Side-chain swaps in a minibinder against a Pseudomonas DUF2591 protein

The site on this DUF2591 domain-containing protein from Pseudomonas posed a problem of mixed chemistry. Its strands carried two acidic side chains along with a tryptophan, while its loops set arginines and a lysine among histidine, proline and phenylalanine rings. A partner had to face both signs of charge and patches of nonpolar surface at once.

Target sequence: MSHLVSVRTEDLAGPALVWAIETIEGAAPPSAGQLQLAFCAAPADDAQCERLITKYSVWVEPGHRADWVADTKRDPFQRVHGETRAIAVCRAVLAKAIGKTCSVPAELV

Starting minibinder, 81 residues: MRELIELSEELLRVLRRLNERYYRFGKRRHEEAKREAEGLPREEGKRVIARAFMPIKEYADDYGSEEARRIVERFKRAFAQ

In silico complex, binder last:
């Protein structure tokens, strides 16, 4: 684990997003090397997405720019976007659980 | 909640002048939200209205309308009440 850097939660992507969501939901965060070994196409599979939606009361829907938008029903003004449903859901979860910024390993940004 | 509904409709009128198709989608969302909110406690109803308001705002954002931005700020203030 190298230095942590602060990233806006709405901008988290790829390995950084996977690391962040596993840090709050997994037993132990994956190492940067583990994430580099696997293609990180999605930060969560379908089952994990449904668990996150239920746990955090996520509202998620298609956006008008061929993307996805999500919020946590408590604050609809804090909508996040994602290229996929999973990305939008995970960003919304992290925004609720941590806030507007997340500290992630610098090598994953 | 009446003020939030009125502000949403004000933004829809702006949107209608910008893009009629976006207006139709936004209006449909807004009318559905009004019906849903009638059956909810006040705070839940406000969130339902605001959730329908956000796509309307995002449609208007495509056009950089100053009038729309002022309505959005009024909506946020009314929502915080």
């Amino acid at each position: 684990m190298s230095h942590l850097v602060s990233v806006r939660t709405e901008d988290l992507a790829g390995p950084a997003l996977v690391w962040a969501i596993e840090t709050i939901e997994g037993a132990a965060p994956p190492s940067a090397g583990q994430l580099q070994l696997a293609f990180c196409a999605a930060p969560a599979d379908d089952a994990q997405c449904e668990r996150l939606i239920t746990k955090y009361s996520v509202w998620v829907e298609p956006g008008h720019r061929a993307d996805w938008v999500a919020d946590t029903k408590r604050d609809p003004f804090q909508r996040v976007h994602g290229e996929t449903r999973a990305i939008a859901v995970c960003r919304a979860v992290l925004a609720k659980a941590i806030g507007k910024t997340c500290s992630v390993p610098a090598e994953l940004v | 909640m009446r003020e939030l509904i009125e502000l949403s409709e004000e933004l829809l009128r702006v949107l209608r002048r910008l893009n009629e198709r976006y207006y139709r989608f936004g209006k449909r969302r807004h009318e559905e939200a009004k019906r849903e909110a009638e059956g909810l406690p006040r705070e839940e109803g406000k969130r339902v209205i605001a959730r329908a308001f956000m796509p309307i705002k995002e449609y208007a954002d495509d056009y950089g309308s100053e009038e729309a931005r002022r309505i959005v700020e009024r909506f946020k203030r009314a929502f915080a009440q």

All structures and binding changes here were computed by a model, not measured. Each step applied one or two swaps to the best binder design so far, called the current lead.

Step 1 was Glu58Arg, in helix 3 of the binder, where the glutamate formed a salt bridge with target Arg79. Introducing it sharply decreased predicted affinity, and the model could no longer place the binder reliably. The likely reason was that reversing the charge turned an attraction to Arg79 into a repulsion. The starting design stayed in the lead.

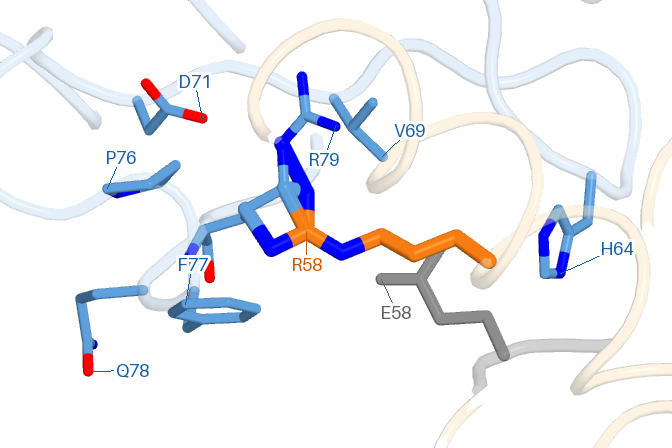
Glu58Arg, with the old side chain in gray, the new one in orange and target residues, including Phe77 and Arg79, in blue. Dashes in these pictures mark polar contacts in a single prediction; the description keeps to bonds found in a majority of the models.

Step 2, Glu58Asp, shortened the same partner of target Arg79 by one methylene group. With this swap, the target was predicted to be held more tightly, and the variant became the current lead. Asp58 kept the salt bridge, and binder Asp62 now also packed against target His64. The shorter acid may have let the helix settle closer while preserving the charge pair.

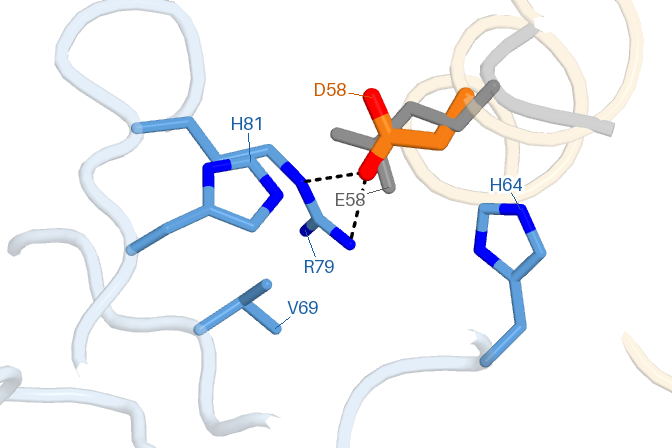
Glu58Asp beside target His64, Val69, Arg79 and His81.

Step 3 was Arg29His, in helix 2, where the arginine paired with target Glu61. The variant was modelled as a worse binder than the current lead and was dropped. His29 made no lasting contact with the target. Histidine is shorter than arginine and mostly uncharged at neutral pH, so it probably lacked both the reach and the charge for that salt bridge.

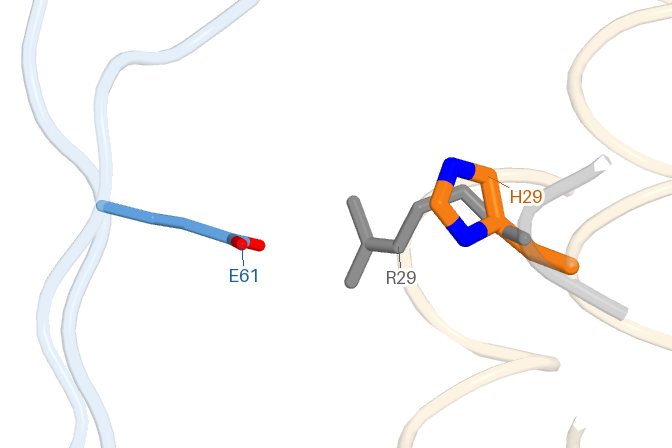
Arg29His shown with target Glu61.

Step 4 was Asp62Ser/Phe79Leu. Binder Asp62, in helix 3, lay against target His64, hydrogen-bonded to it and formed a salt bridge with target Arg65; binder Phe79, in helix 4, rested on target Phe77. The pair made a far looser predicted partner and was set aside. No dependable bound arrangement emerged. Loss of the charge pair or of the ring-to-ring contact could have been responsible, and this step could not separate them.

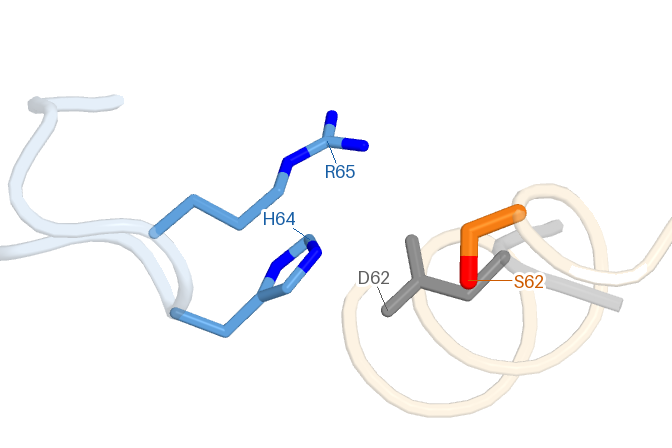
The Asp62Ser swap near target His64 and Arg65.

Step 5 was Arg51Val, in helix 3. The arginine lay along target Trp59 and Lys73, paired with Asp71 and hydrogen-bonded to the Lys73 backbone. Checked in silico, the swap looked like a downgrade and was not kept. Val51 only grazed target Pro76, and binder Arg47 lost its packing against target Arg74. A short, nonpolar branch presumably could replace neither the length of arginine nor its polar tip.

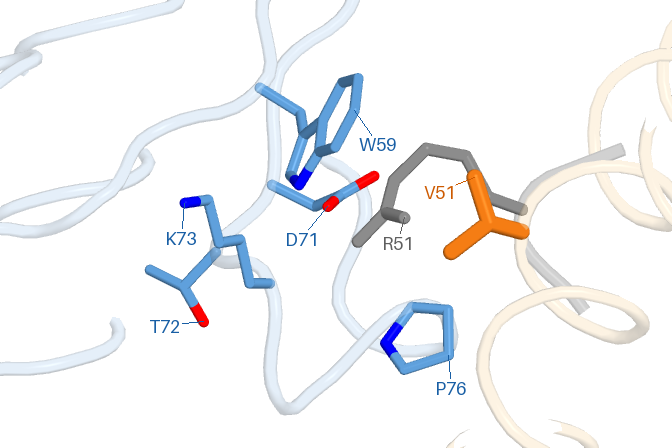
Arg51Val among target Trp59, Asp71, Lys73 and Pro76.

Step 6, Tyr22Thr/Asp62Gln, changed two residues that touched target His64: the tyrosine in helix 2, and the aspartate that also paired with target Arg65. Introducing both greatly decreased computed affinity, so the current lead stood. The position of the binder became uncertain. Threonine lacks the broad ring and glutamine lacks the charge, and either loss might have mattered.

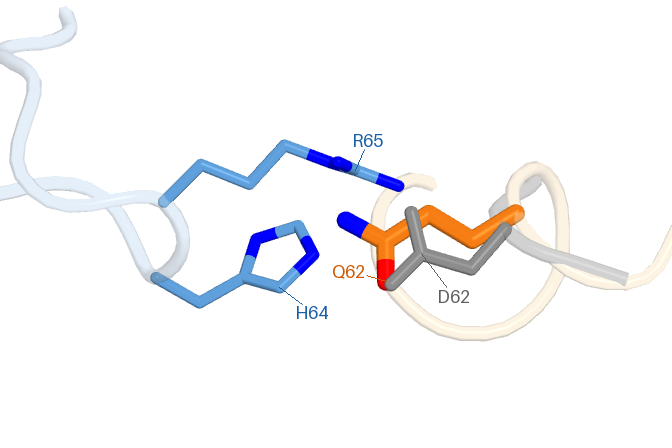
Asp62Gln, laid onto the earlier design's pose, with target His64 and Arg65.

Step 7 was Arg47Leu/Tyr59Met, both in helix 3. Binder Arg47 leaned on target Arg74, bringing two positive charges close, and binder Tyr59 sat against target His64. With these swaps, the target was expected to be held more tightly, and both were carried forward alongside Asp58. Leu47 packed against target Arg74 and Pro76, while Met59 kept the His64 contact. Relief of repulsion or a better fit of the flexible methionine were both plausible, but this step alone could credit neither.

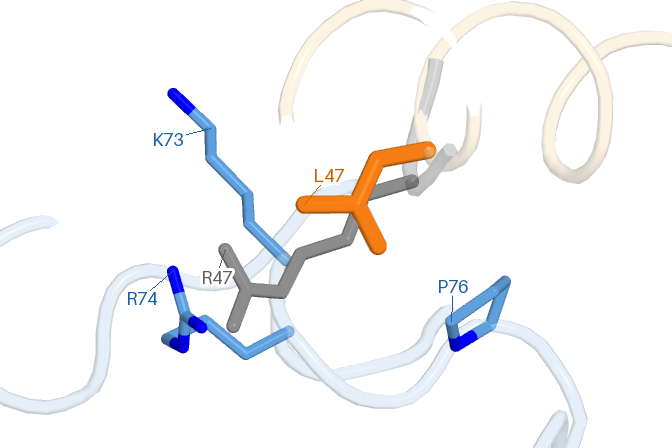
The Arg47Leu swap next to target Lys73, Arg74 and Pro76.

Step 8 was Gly26Ala, at a helix 2 position with no persistent target contact. The variant was predicted to be about as good a binder as the current lead, which was retained. Ala26 did not engage the target either. Alanine generally suits a helix better than glycine, but no such benefit showed here.

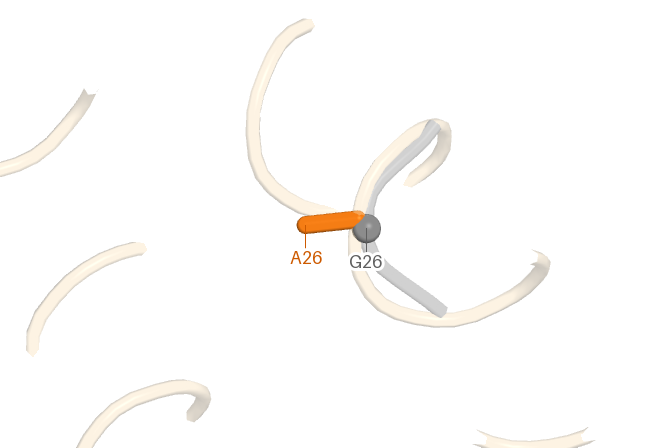
Gly26Ala, with no target residue near enough to draw.

Step 9 applied Asp62Ser alone, at the aspartate that engaged target His64 and Arg65. The swap made the binder a much looser partner in the model and was rejected. Ser62 only brushed Arg65 and no longer held His64, although binder Phe79 gained a contact with target Pro76. This suggested that the carboxylate was central to holding that loop, and that its loss could have been enough to explain steps 4 and 6.

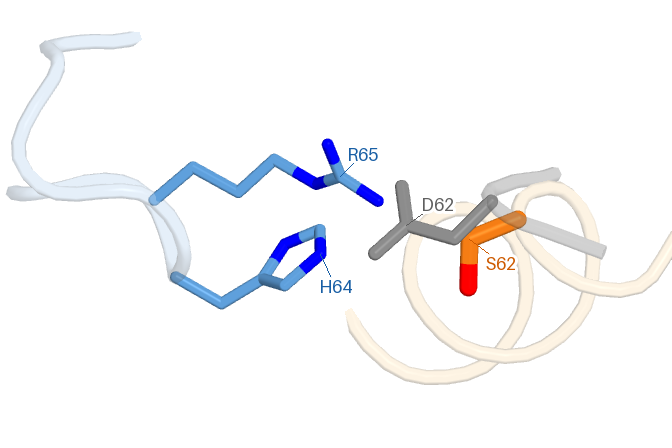
Asp62Ser facing target His64 and Arg65.

Step 10 was Lys76Tyr, in helix 4, where the lysine lay against target Phe77. Checked in silico, it looked like a wash, and lysine stayed. Tyr76 touched the same ring; binder Ala50 gained a contact with Phe77, while binder Met54 lost one with target Pro76. Apparently either the hydrocarbon stem of lysine or an aromatic ring could supply the packing at this position.

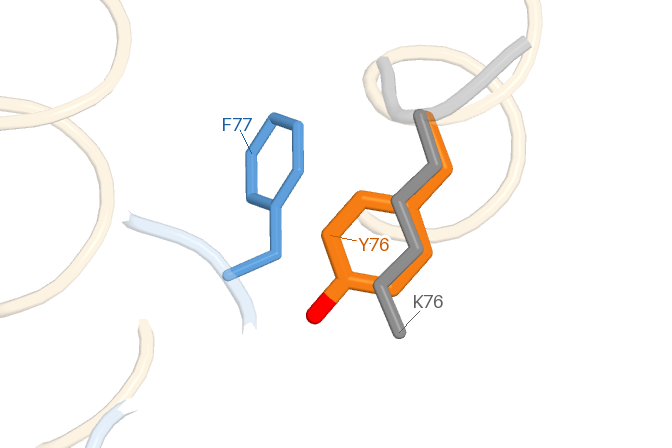
Lys76Tyr alongside target Phe77.

Step 11, Leu47Arg, restored the original residue where leucine touched target Arg74 and Pro76. Introducing it left predicted affinity essentially unchanged, and the current lead kept Leu47. Arg47 packed against Arg74 only, and binder Met54 lost its contact with Pro76. Since undoing this half of step 7 made little difference, Tyr59Met probably supplied most of that gain. The contacts did not show why, as both tyrosine and methionine touched target His64.

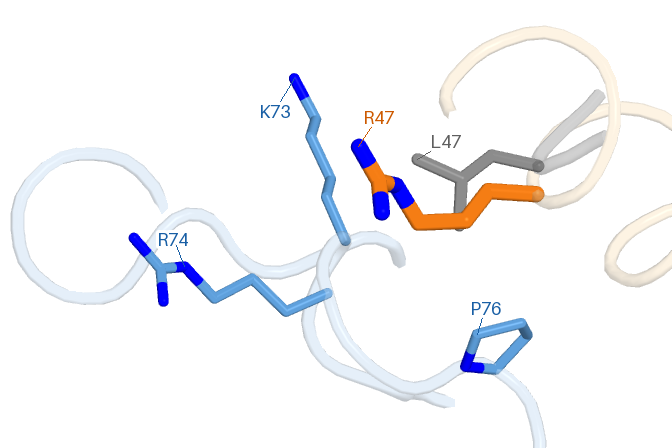
Leu47Arg with target Lys73, Arg74 and Pro76.

Step 12 was Asp58Phe, at the acid paired with target Arg79. With phenylalanine there, the target was predicted to be held far more weakly, and the swap was discarded. The model found no trustworthy placement for the binder. A bulky, neutral ring cannot form the salt bridge and may also have crowded the interface. Together with steps 1 and 2, this pointed to a need for negative charge, preferably on a short side chain.

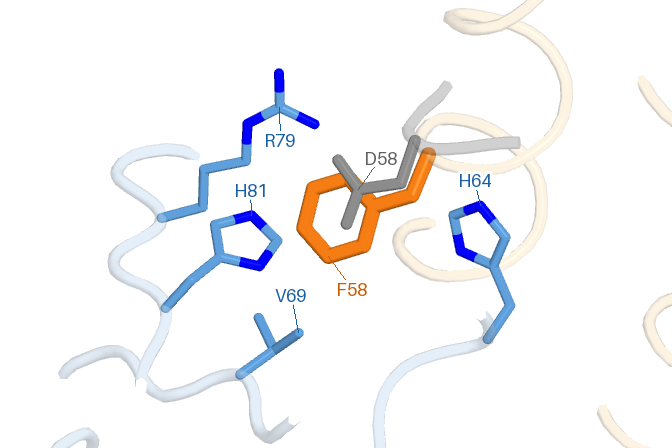
Asp58Phe near target His64, Val69, Arg79 and His81.

Step 13 was Arg29Ser/Arg51Ala. Binder Arg29 paired with target Glu61, and binder Arg51 engaged target Trp59, Asp71 and the Lys73 backbone. The variant was computed to be a far worse binder than the current lead and went no further. Ser29 had no stable contact, Ala51 kept only Trp59, and binder Pro55 came to rest on target Arg79. Losing both salt bridges to the acidic strand residues was the likely cause, though neither swap was tested alone.

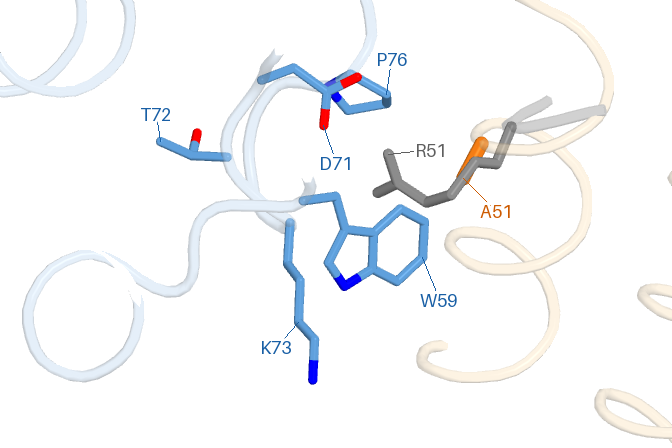
The Arg51Ala swap with target Trp59, Asp71, Lys73 and Pro76.

Step 14 was Arg51Trp/Pro55Glu. It changed the arginine that bridged to target Asp71 and, a turn along helix 3, a proline that lightly touched target Glu61 and Arg79. Together the swaps gave a much looser modelled partner and were not adopted. Trp51 spread across target Trp59, Glu61, Val69, Ala70, Asp71 and Arg79 and hydrogen-bonded to Glu61, while Glu55 put a negative charge close to that same acid. The broad packing apparently could not offset a lost salt bridge and a new repulsion.

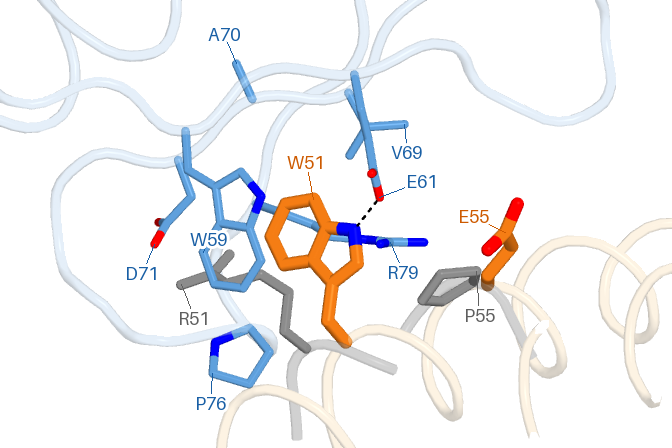
Arg51Trp/Pro55Glu with target residues including Trp59, Glu61, Asp71 and Arg79.

Step 15 applied Arg51Trp alone, again replacing the partner of target Trp59, Asp71 and Lys73. In silico it looked like a downgrade, and arginine stayed. This time Trp51 rested only on target Pro76. Like valine and alanine, tryptophan could not pair with Asp71, the likely common fault. The milder loss than in step 14 suggested that Pro55Glu had added a penalty there.

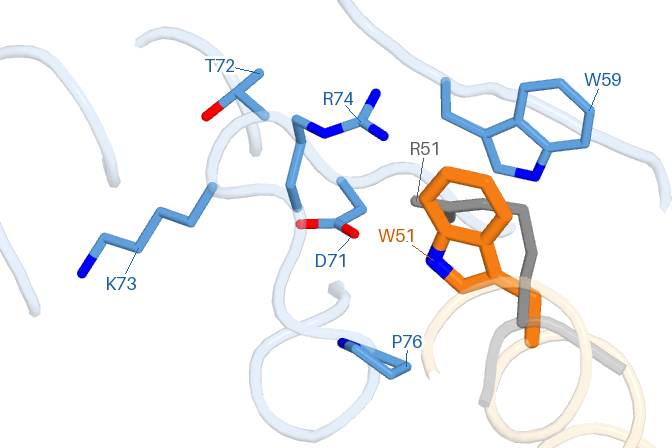
Arg51Trp among target Trp59, Asp71, Lys73, Arg74 and Pro76.

Step 16 was Met54Glu, in helix 3, where the methionine nestled against target Pro76, Phe77 and Arg79. Introducing it steeply decreased predicted affinity, leaving the current lead in place. The complex was too uncertain to read new contacts from. Despite the nearby arginine, this position seemed to need nonpolar packing, since a carboxylate pressed against rings gives up water with little in return.

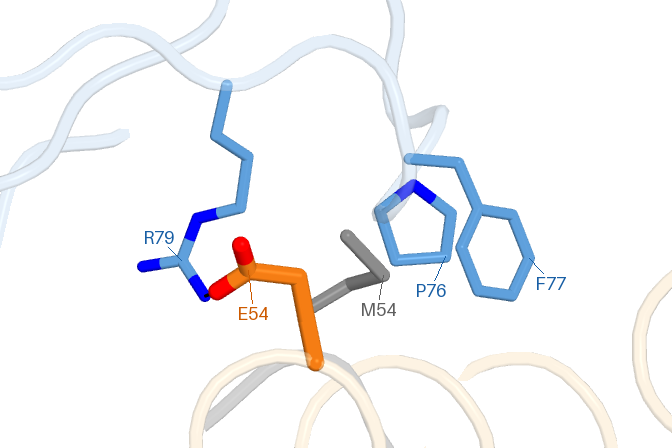
Met54Glu beside target Pro76, Phe77 and Arg79.

Step 17 was Pro55Ala, at the helix 3 proline that skimmed target Glu61 and Arg79. With alanine there, the target was predicted to be held more tightly, and the variant became the current lead. Ala55 itself only grazed Arg79, but binder Asp58 gained a hydrogen bond to target His81, while binder Met54 lost its contact with target Pro76. The benefit was probably indirect: proline interrupts helical hydrogen bonding, and replacing it may have positioned Asp58 better.

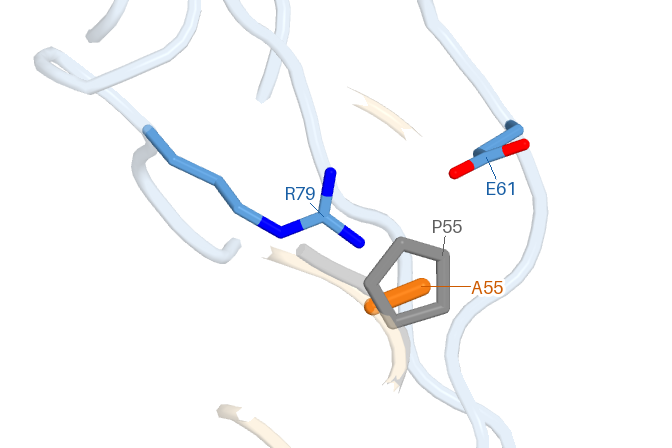
Pro55Ala shown with target Glu61 and Arg79.

The best design overall carried Arg47Leu/Pro55Ala/Glu58Asp/Tyr59Met. It was predicted to bind far better than the starting design, and its interface was modelled with confidence.

Final sequence: MRELIELSEELLRVLRRLNERYYRFGKRRHEEAKREAEGLPREEGKLVIARAFMAIKDMADDYGSEEARRIVERFKRAFAQ

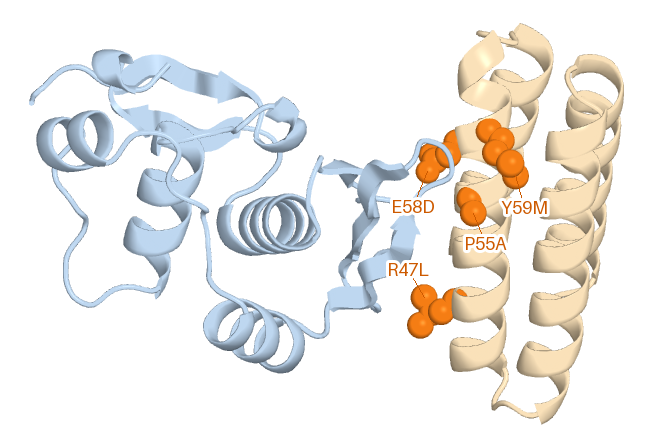
The whole final complex, with the target in pale blue, the binder in pale orange and the side chains that differ from the start as orange spheres.

Against this target, the predictions favored a binder that met the site's charges with opposite ones, mostly from helix 3. That meant a short acid at binder position 58 for target Arg79 and His81, an aspartate at 62 for target His64 and Arg65, and long, positive arginines at 29 and 51 for target Glu61 and Asp71, respectively.

Around those pairs, the predictions favored nonpolar packing, with binder Met54 against target Phe77 and Arg79, and probably methionine over tyrosine at binder position 59, against target His64. Alanine was preferred to proline at 55. Binder Tyr22 on target His64, Ala50 on target Pro76, and Phe75 and Phe79 on target Phe77 filled out the interface, though their separate contributions were not tested. Binder positions 26, 47 and 76 tolerated the alternatives tried. The changes the predictions argued against were removing or reversing a paired charge, trading a salt bridge for aromatic bulk, putting an acid at binder position 54, and probably putting one at 55, beside target Glu61.